# Nanobody variants against a Paenibacillus Hpt domain-containing protein

Target, an Hpt domain-containing protein from an unclassified Paenibacillus: MWGNKTELYHRILRLFVQNHAETAVKIREALQADDIKKAILLVHTLKGIASNIGAIDISSSAYVLQVAMDETILDSQSNYEQLESKLTEVNRKLEGVLAAIDNYMR

Starting nanobody, numbered sequentially along the chain: QVQLQESGGGLVQAGGSLRLSCAASAADFSSYRVGWYRQAPGKERAAAAAASSNGYTRAADSVKGRFTISRDNAKNTVYLQMNSLKPEDTAVYYCAAGLGYRYPYSYWGQGTQVTVSS

Computed backbone of the complex, before any changes:
């Protein structure tokens, strides 16, 4: 009875791993290229997908990072330390979820 | 090693418009973030509007919908179009540039005075 829902759920988790294993690296690369629009898109996508799989801590941290990235262009002083801290937090949580998915799906 | 020079300031009636220009001397101007900042008498310098090197723009809430930043990379020039001006927009306006994510706005012009009378 529940086999189709389990298989669909596993497919969703596999796509999350495939598409988001490198998301923090891609965000950092976009920021280094001053491509704020791309960085915001990547964070926004992660926020939405993380929410869909129940990774609420990632989704919340991604939102905080998104707000900080949007504000950084107006800030006349460096906010590199704050952005890096928020990106590191998102990545730590992401790595934890990726490891949990790996354990779950063996 | 970027030099910035503002122009276009002056006296204008409330409700009027001005366009500020900022000429930049930089070999790789297109790689810089650019922004306009302002300092009113007795106040701290505050952002008005900024643009990333790839065209993402943001205006401060206090001027959103009235001020528009733009850039012309072929002319190494940044503009601030200011519409529906109010007396509280009276300030010295500074052009600024920086290399984005890791580097603050490190280069600043001398400023141009904008005075809005009622």
């Amino acid at each position: 009875m529940w086999g189709n829902k389990t298989e669909l759920y596993h497919r969703i988790l596999r796509l999350f791993v495939q598409n988001h294993a490198e998301t923090a690296v891609k965000i950092r690369e976009a920021l280094q290229a001053d491509d704020i629009k791309k960085a915001i898109l990547l964070v926004h996508t992660l926020k939405g997908i993380a929410s869909n799989i129940g990774a609420i801590d990632i989704s919340s941290s991604a939102y905080v990072l998104q707000v900080a990235m949007d504000e950084t262009i107006l800030d006349s002083q460096s906010n590199y330390e704050q952005l890096e801290s928020k990106l590191t937090e998102v990545n730590r949580k992401l790595e934890g979820v990726l490891a949990a998915i790996d354990n779950y799906m063996r | 090693q970027v030099q910035l020079q503002e122009s276009g300031g002056g006296l204008v009636q409330a409700g009027g418009s001005l366009r500020l220009s900022c000429a930049a001397s930089a070999a790789d101007f297109s790689s810089y973030r650019v922004g306009w900042y302002r300092q009113a008498p007795g106040k701290e310098r505050a952002a008005a509007a900024a643009a990333s090197s790839n065209g993402y723009t943001r205006a401060a809430d206090s001027v959103k919908g009235r001020f528009t930043i733009s850039r012309d990379n072929a002319k190494n020039t940044v503009y601030l179009q200011m519409n529906s001006l109010k007396p509280e927009d009276t300030a010295v306006y500074y052009c600024a540039a920086g290399l984005g994510y890791r580097y603050p706005y490190s280069y600043w012009g001398q400023g141009t005075q904008v005075t809005v009378s009622s």

All structures and binding outcomes here were predicted by computation, with no measured affinities behind them.

## The target's Ile73–Tyr80 stretch

The first variant carried Tyr105Leu in the binder's CDR3. Tyr105 had packed against target Asp75 and Ser76, hydrogen-bonded to the Ile73 backbone, and formed a backbone-to-backbone bond with Ser76. The predicted effect was to strengthen binding, and this variant became the incumbent.

Leu105 kept both the packing and the backbone bond at target Ser76. Binder Arg33 gave up its salt bridge with target Asp34 and bonded to the Asp75 backbone instead. A smaller nonpolar side chain apparently sufficed at 105 and may have let the neighbouring loops settle differently.

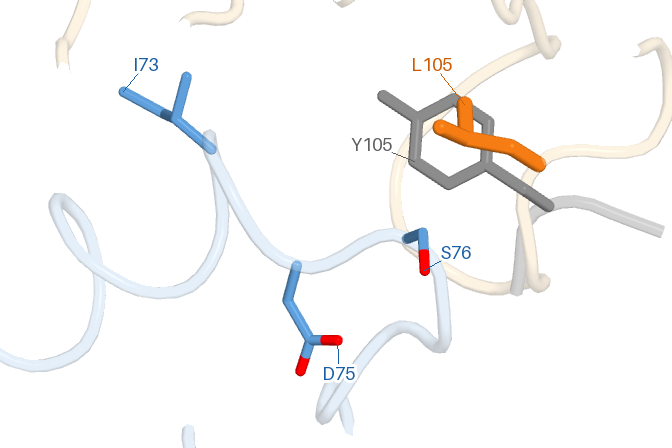
Tyr105Leu beside target Ile73, Asp75 and Ser76, with the old side chain gray, the new one orange and target residues blue. These views use one predicted model apiece and draw its polar contacts as dashes; the text follows the consensus of the predictions, so the two can differ.

Ala50Trp/Arg58Met was examined next, in CDR2. Ala50 had rested on target Ile73 and Leu74, and Arg58 on those residues and Asp70. Modelled binding was greatly diminished, and the incumbent stayed.

Met58 kept the same partners, while Trp50 reached target Ile36 but left Leu74. Binder Tyr56 lost its bond to target Asp70, and Arg33 its bond to the Asp75 backbone. The bulky indole may have crowded a patch that alanine fitted closely, although neither change was tested alone.

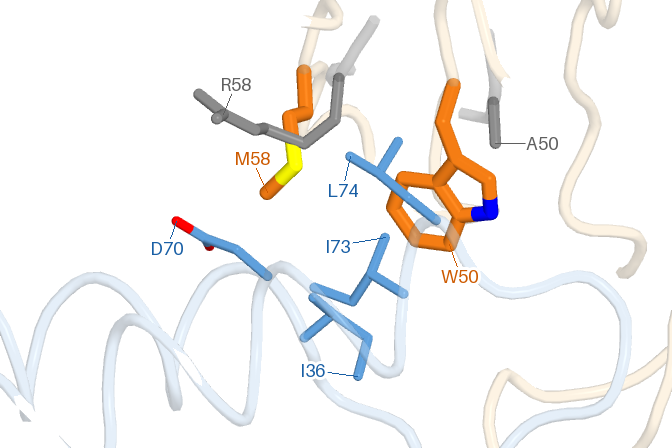
Arg58Met and Ala50Trp with target Ile36, Asp70, Ile73 and Leu74.

Gly100Arg/Arg102Gln/Tyr103Phe altered CDR3. Arg102 had lain against target Gln32 and Tyr80, whereas Gly100 and Tyr103 only grazed Asp34 and Ser78, respectively. These changes were expected to lower affinity and were not kept.

Gln102 still packed on target Tyr80 and gained a backbone bond to Ser78, but lost Gln32. Arg100 and Phe103 remained peripheral. These small shifts did not clearly explain the decline.

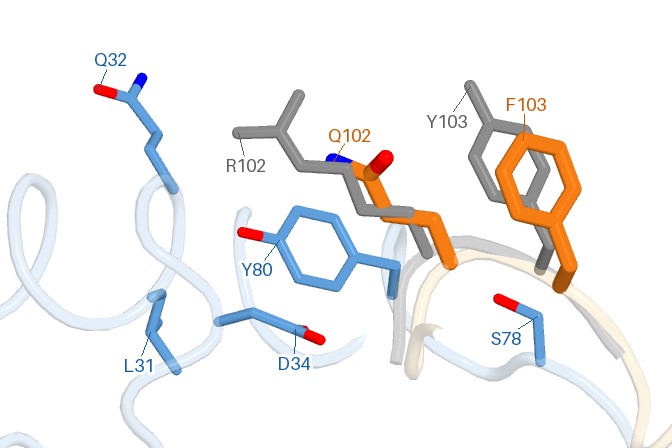
Arg102Gln and Tyr103Phe with target Leu31, Gln32, Asp34, Ser78 and Tyr80.

Arg33Gly/Arg58Tyr replaced the CDR1 arginine that bonded to the target's Asp75 backbone and the CDR2 arginine that covered Asp70, Ile73 and Leu74. The pair was predicted to be highly detrimental to binding and was discarded.

No reliable bound arrangement emerged, so new contacts could not be assigned. Glycine could not have supplied the side-chain bond of Arg33, which was one plausible cause, but the ring at 58 may also have contributed.

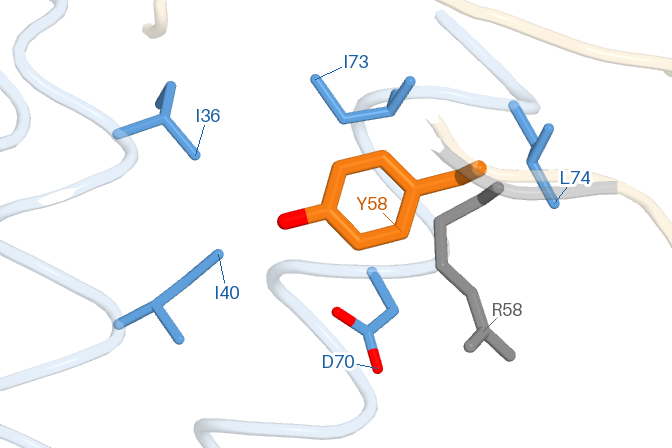
Arg58Tyr with target Ile36, Ile40, Asp70, Ile73 and Leu74.

## CDR2 and CDR3 at the target's loops

In Asn54Lys/Tyr56Asp/Arg102Tyr, Asn54 had bonded to target Asp35 and touched Lys37. Tyr56 had packed on target Lys37, Ile40 and Ile73 and bonded to Asp70, while Arg102 had contacted Gln32 and Tyr80. Together the changes weakened predicted binding, leaving the incumbent in place.

Tyr102 made extensive contacts with target Leu31, Tyr80, Leu83 and Glu84. However, Lys54 merely rested on target Asp35, and Asp56 brought a like charge near that residue while keeping only the Lys37 contact. The losses in CDR2 probably outweighed any gain in CDR3.

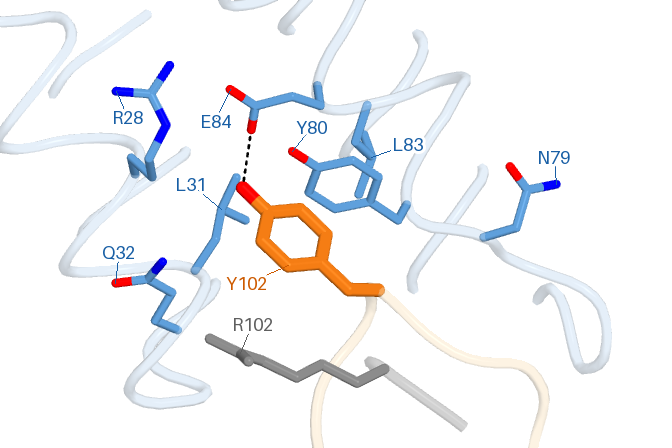
Arg102Tyr with target Arg28, Leu31, Gln32, Tyr80, Leu83 and Glu84.

Gly100Ser/Leu105Ser changed the glycine that skimmed target Asp34 and the leucine that packed and backbone-bonded at Ser76. Computed binding was sharply reduced, and the variant was set aside.

The model could not place this binder with confidence. Serine at 105 may have been too small and polar to hold the CDR3 backbone against the target, though a role for Ser100 could not be excluded.

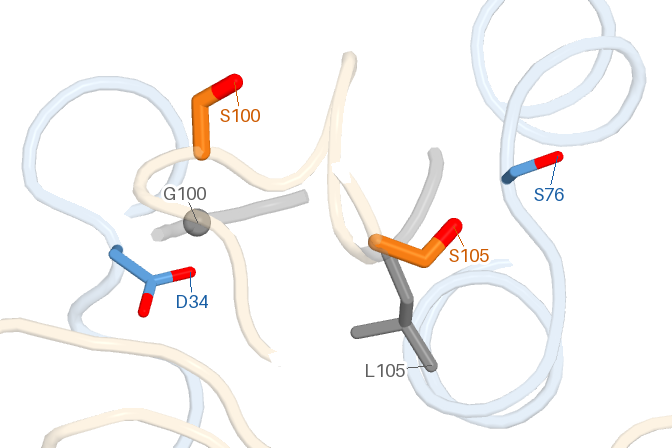
Leu105Ser and Gly100Ser with target Asp34 and Ser76.

Tyr101His/Pro104Thr followed. Tyr101 had packed on target Ile36, Thr72 and Ile73 and made backbone bonds to Asp34 and Ser78, while Pro104 had touched Gln77. The pair was expected to raise affinity and gave the new incumbent.

His101 made only glancing contact with target Gln32 and Asp34, but Thr104 hydrogen-bonded to the Ser78 backbone, partly through its own main chain. Binder Arg33 regained its salt bridge with target Asp34. Threonine offers an amide hydrogen and a hydroxyl that proline lacks, which may have helped in this setting, but the two changes were not separated.

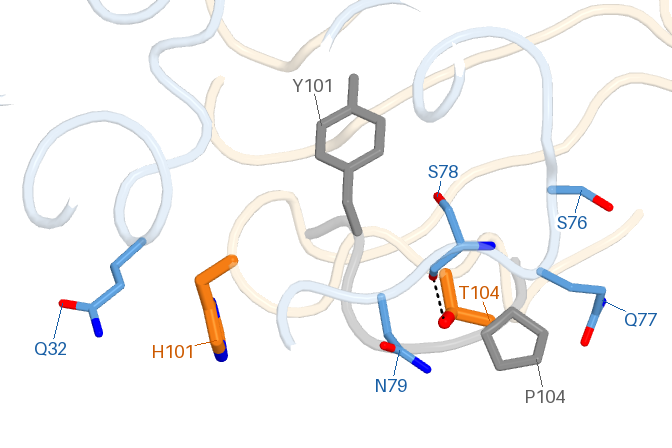
Tyr101His and Pro104Thr with target Gln32, Ser76, Gln77, Ser78 and Asn79, the old binder laid onto the new pose.

The next variant was Asn54Asp/Arg58Val/His101Ile. Asn54 had bonded to target Asp35, and Arg58 had formed a salt bridge with Asp70 while packing on Ile73 and Leu74. His101 had been marginal, near target Gln32 and Asp34. The combination was predicted to benefit binding and was carried forward as the incumbent.

Asp54 bonded to the backbone of target Ile36 and Lys37, despite the like charge of nearby Asp35. These residues begin a helix, where exposed amide groups generally suit a carboxylate. Val58 preserved the packing without the salt bridge, and Ile101 settled against target Ile36, Thr72, Ile73 and Tyr80. Binder Arg33 shifted from target Asp34 to the Ile73 and Asp75 backbone. Helix capping and added nonpolar burial were both plausible contributors.

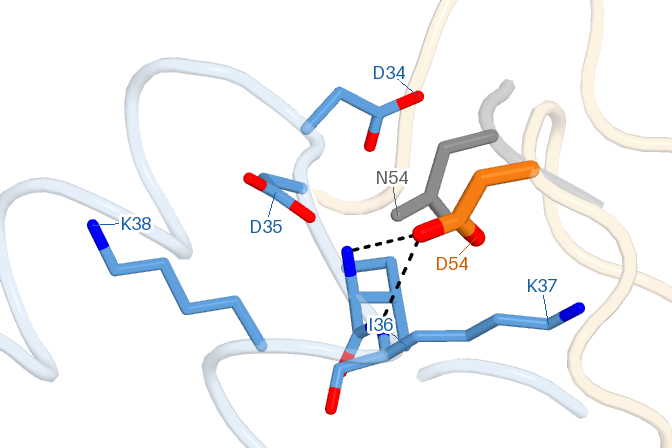
Asn54Asp with target Asp34, Asp35, Ile36, Lys37 and Lys38.

## The patch around target Ile36 and Ile73

Ser52Thr changed a CDR2 residue that lay against target Ile36. It left predicted binding about as it was, and the incumbent was retained.

Thr52 touched target Ile73 as well as Ile36. There seemed to be room for the extra methyl group, but little to gain from it.

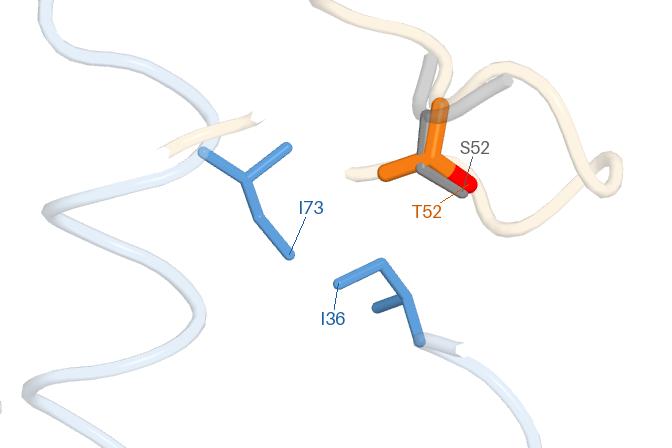
Ser52Thr with target Ile36 and Ile73.

Gly55Tyr/Val58Ile/Leu105Ser was then examined. Gly55 had scarcely reached target Lys37, Val58 had covered Asp70, Ile73 and Leu74, and Leu105 had held Ser76. Modelled binding fell steeply, and the changes were dropped.

Tyr55 packed on target Lys37 and Ile58 kept the valine's partners, but Ser105 made no stable contact. Binder Arg33 and framework Tyr37 also lost their bonds to the backbone of target Asp75 and Leu74, respectively. This second large decline involving Leu105Ser pointed toward that change, without isolating it.

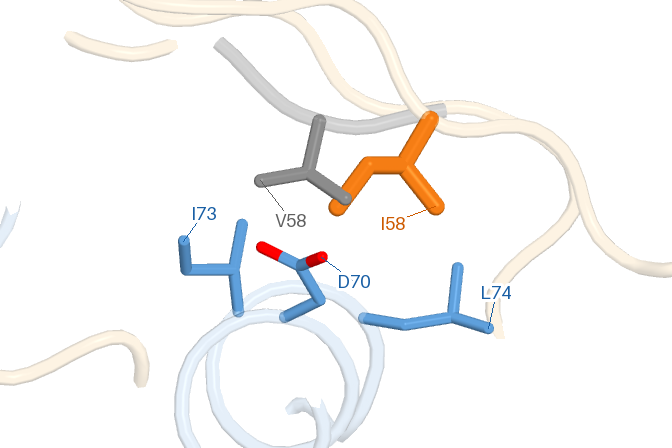
Val58Ile with target Asp70, Ile73 and Leu74.

Arg33Thr replaced the side chain that bonded to the backbone of target Ile73 and Asp75. It was expected to lower affinity and was not adopted.

Thr33 only brushed target Ile73, and bonds from binder Arg102 and Thr104 to target Ser78 were lost, although binder Tyr103 gained one to Ser76. Arginine's length and hydrogen-bond donors probably let it reach carbonyls at the end of the target helix that a short side chain could not.

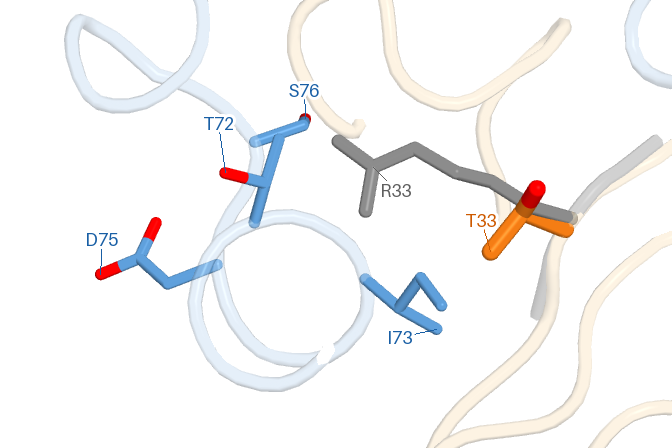
Arg33Thr with target Thr72, Ile73, Asp75 and Ser76.

Ile101Leu/Tyr103His/Thr104Pro returned to CDR3. Ile101 had packed on target Ile36, Thr72, Ile73 and Tyr80, and Tyr103 had grazed Ser78. Thr104 had touched target Gln77 and bonded to the Ser78 backbone. The set was predicted to be roughly neutral for binding, so the incumbent stood.

Leu101 kept all of that packing except target Ile36, and His103 stayed peripheral. Pro104 retained only target Gln77. Binder residues 102 and 104 lost their bonds to target Ser78, but a new one from the Leu101 backbone may have compensated. Threonine at 104 thus appeared dispensable in this context.

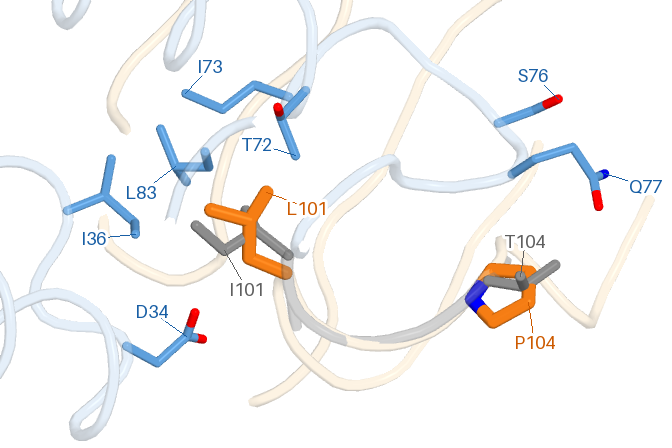
Ile101Leu and Thr104Pro with target Asp34, Ile36, Thr72, Ile73, Ser76, Gln77 and Leu83.

## CDR2 along target Asp34–Ile40

Asp54Tyr replaced the carboxylate that bonded to the backbone of target Ile36 and Lys37, close to Asp35. Its computed effect was to weaken binding, and Asp54 was kept.

Tyr54 lay against target Asp34 and retained only the bond from its own backbone to Lys37. The helix-capping bonds were apparently worth more than relief from the neighbouring negative charge.

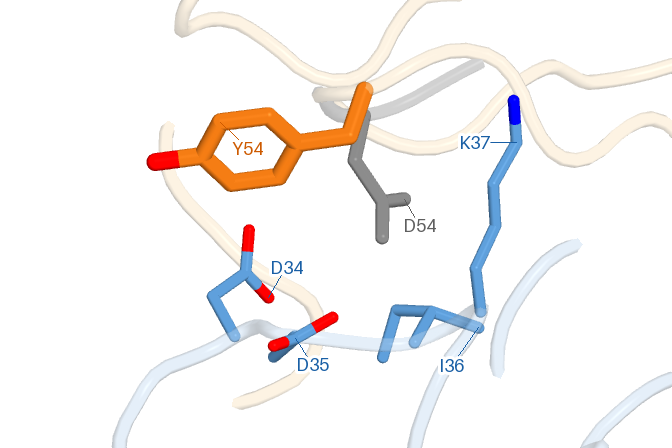
Asp54Tyr with target Asp34, Asp35, Ile36 and Lys37.

In Ser52Val/Gly100Asp, Ser52 had packed on target Ile36 and Gly100 had lightly touched Asp34. Predicted binding was diminished, and the incumbent remained.

Val52 contacted target Ile36 and Ile73, as the similarly shaped threonine had, while Asp100 pressed against Asp34. Pairing two acidic residues was a plausible cost, although losing the hydroxyl at 52 or glycine's flexibility at 100 could also have mattered.

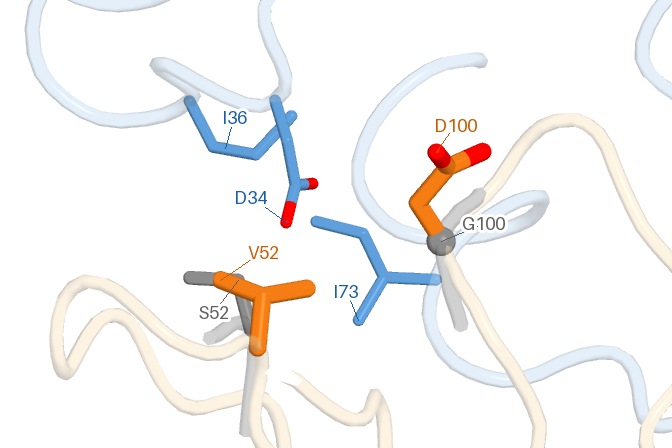
Ser52Val and Gly100Asp with target Asp34, Ile36 and Ile73.

Arg33Ile/Tyr56Leu/Ala59Val spanned CDR1 and CDR2. Arg33 had bonded to the backbone of target Ile73 and Asp75, and Ala59 had just reached Leu74. Tyr56 had packed on target Ile36, Ile40 and Ile73 and bonded to Asp70. The changes were expected to lower affinity greatly and were not retained.

No dependable complex was obtained. Neither isoleucine nor leucine could supply the side-chain hydrogen bonds of the residues they replaced, which may explain the result.

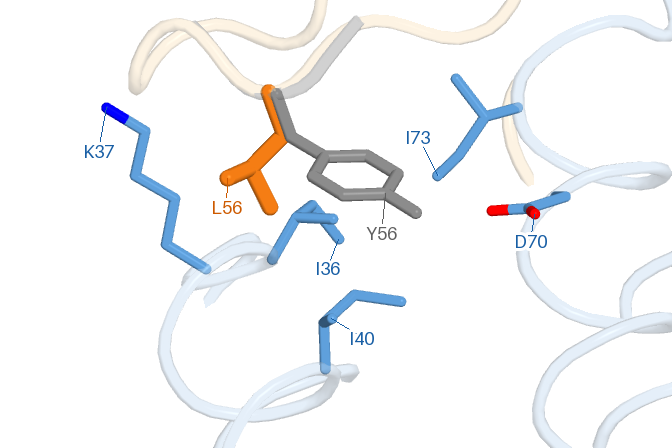
Tyr56Leu with target Ile36, Lys37, Ile40, Asp70 and Ile73, the variant laid onto the earlier design's pose.

Tyr56Arg changed only the tyrosine that spanned target Ile36, Ile40 and Ile73 and bonded to Asp70. It was predicted to be strongly detrimental to binding, and the incumbent was unchanged.

Arg56 formed a salt bridge with target Asp70 and still touched Ile40 and Ile73, but lost Ile36. The charge pair seemed a poor substitute for a flat ring that covered the nonpolar patch while offering a hydroxyl at its edge.

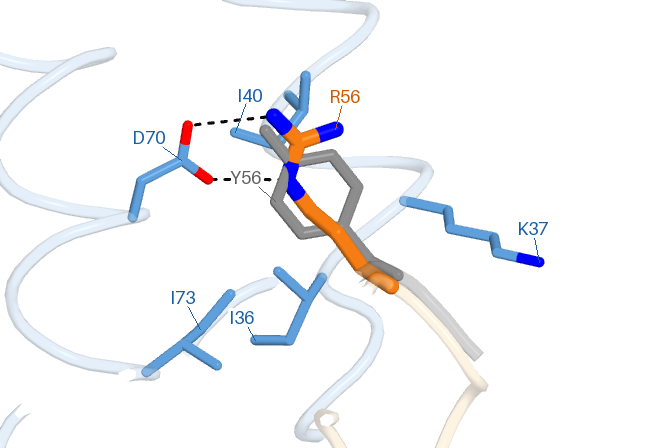
Tyr56Arg with target Ile36, Lys37, Ile40, Asp70 and Ile73.

## The resulting interface

The best design differed from the start by Asn54Asp/Arg58Val/Tyr101Ile/Pro104Thr/Tyr105Leu. It was predicted to bind far better, with a confidently modelled interface.

Its sequence was: QVQLQESGGGLVQAGGSLRLSCAASAADFSSYRVGWYRQAPGKERAAAAAASSDGYTVAADSVKGRFTISRDNAKNTVYLQMNSLKPEDTAVYYCAAGLGIRYTLSYWGQGTQVTVSS

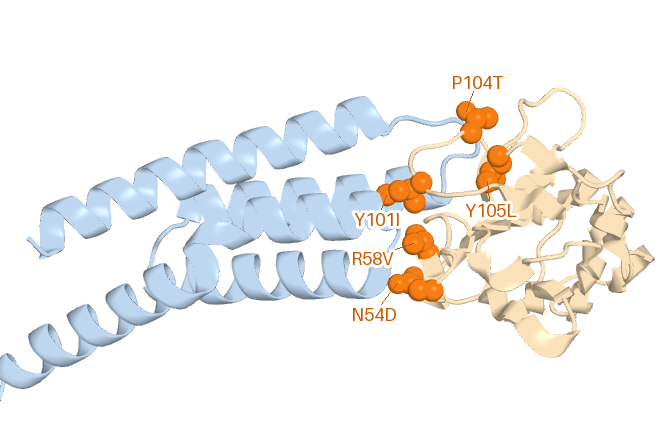
The final complex, with the target pale blue, the binder pale orange and side chains that differ from the start as orange spheres.

The predictions favored nonpolar cover of target Ile36, Ile40, Ile73 and Leu74, bordered by hydrogen bonds to the target's backbone. Single changes supported four binder residues: a long hydrogen-bond donor at 33 (arginine), a short helix-capping acid at 54 (aspartate), a hydroxyl-bearing ring at 56 (tyrosine), and a medium nonpolar side chain at 105 (leucine) against target Ser76. Combined changes suggested a small residue at binder position 50, valine at 58, and isoleucine or leucine at 101. Framework Tyr37, Ala47 and Trp108 contacted target Leu74 or Ser76 but were never varied, while binder positions 52, 103 and 104 showed some tolerance.

The predictions disfavored shortening Arg33, placing a bulky ring at 54, or trading the ring at 56 for a salt bridge. With less certainty, because these came only in combinations, they also disfavored tryptophan at 50, serine at 105, and replacing Gly100, including with an acid facing target Asp34.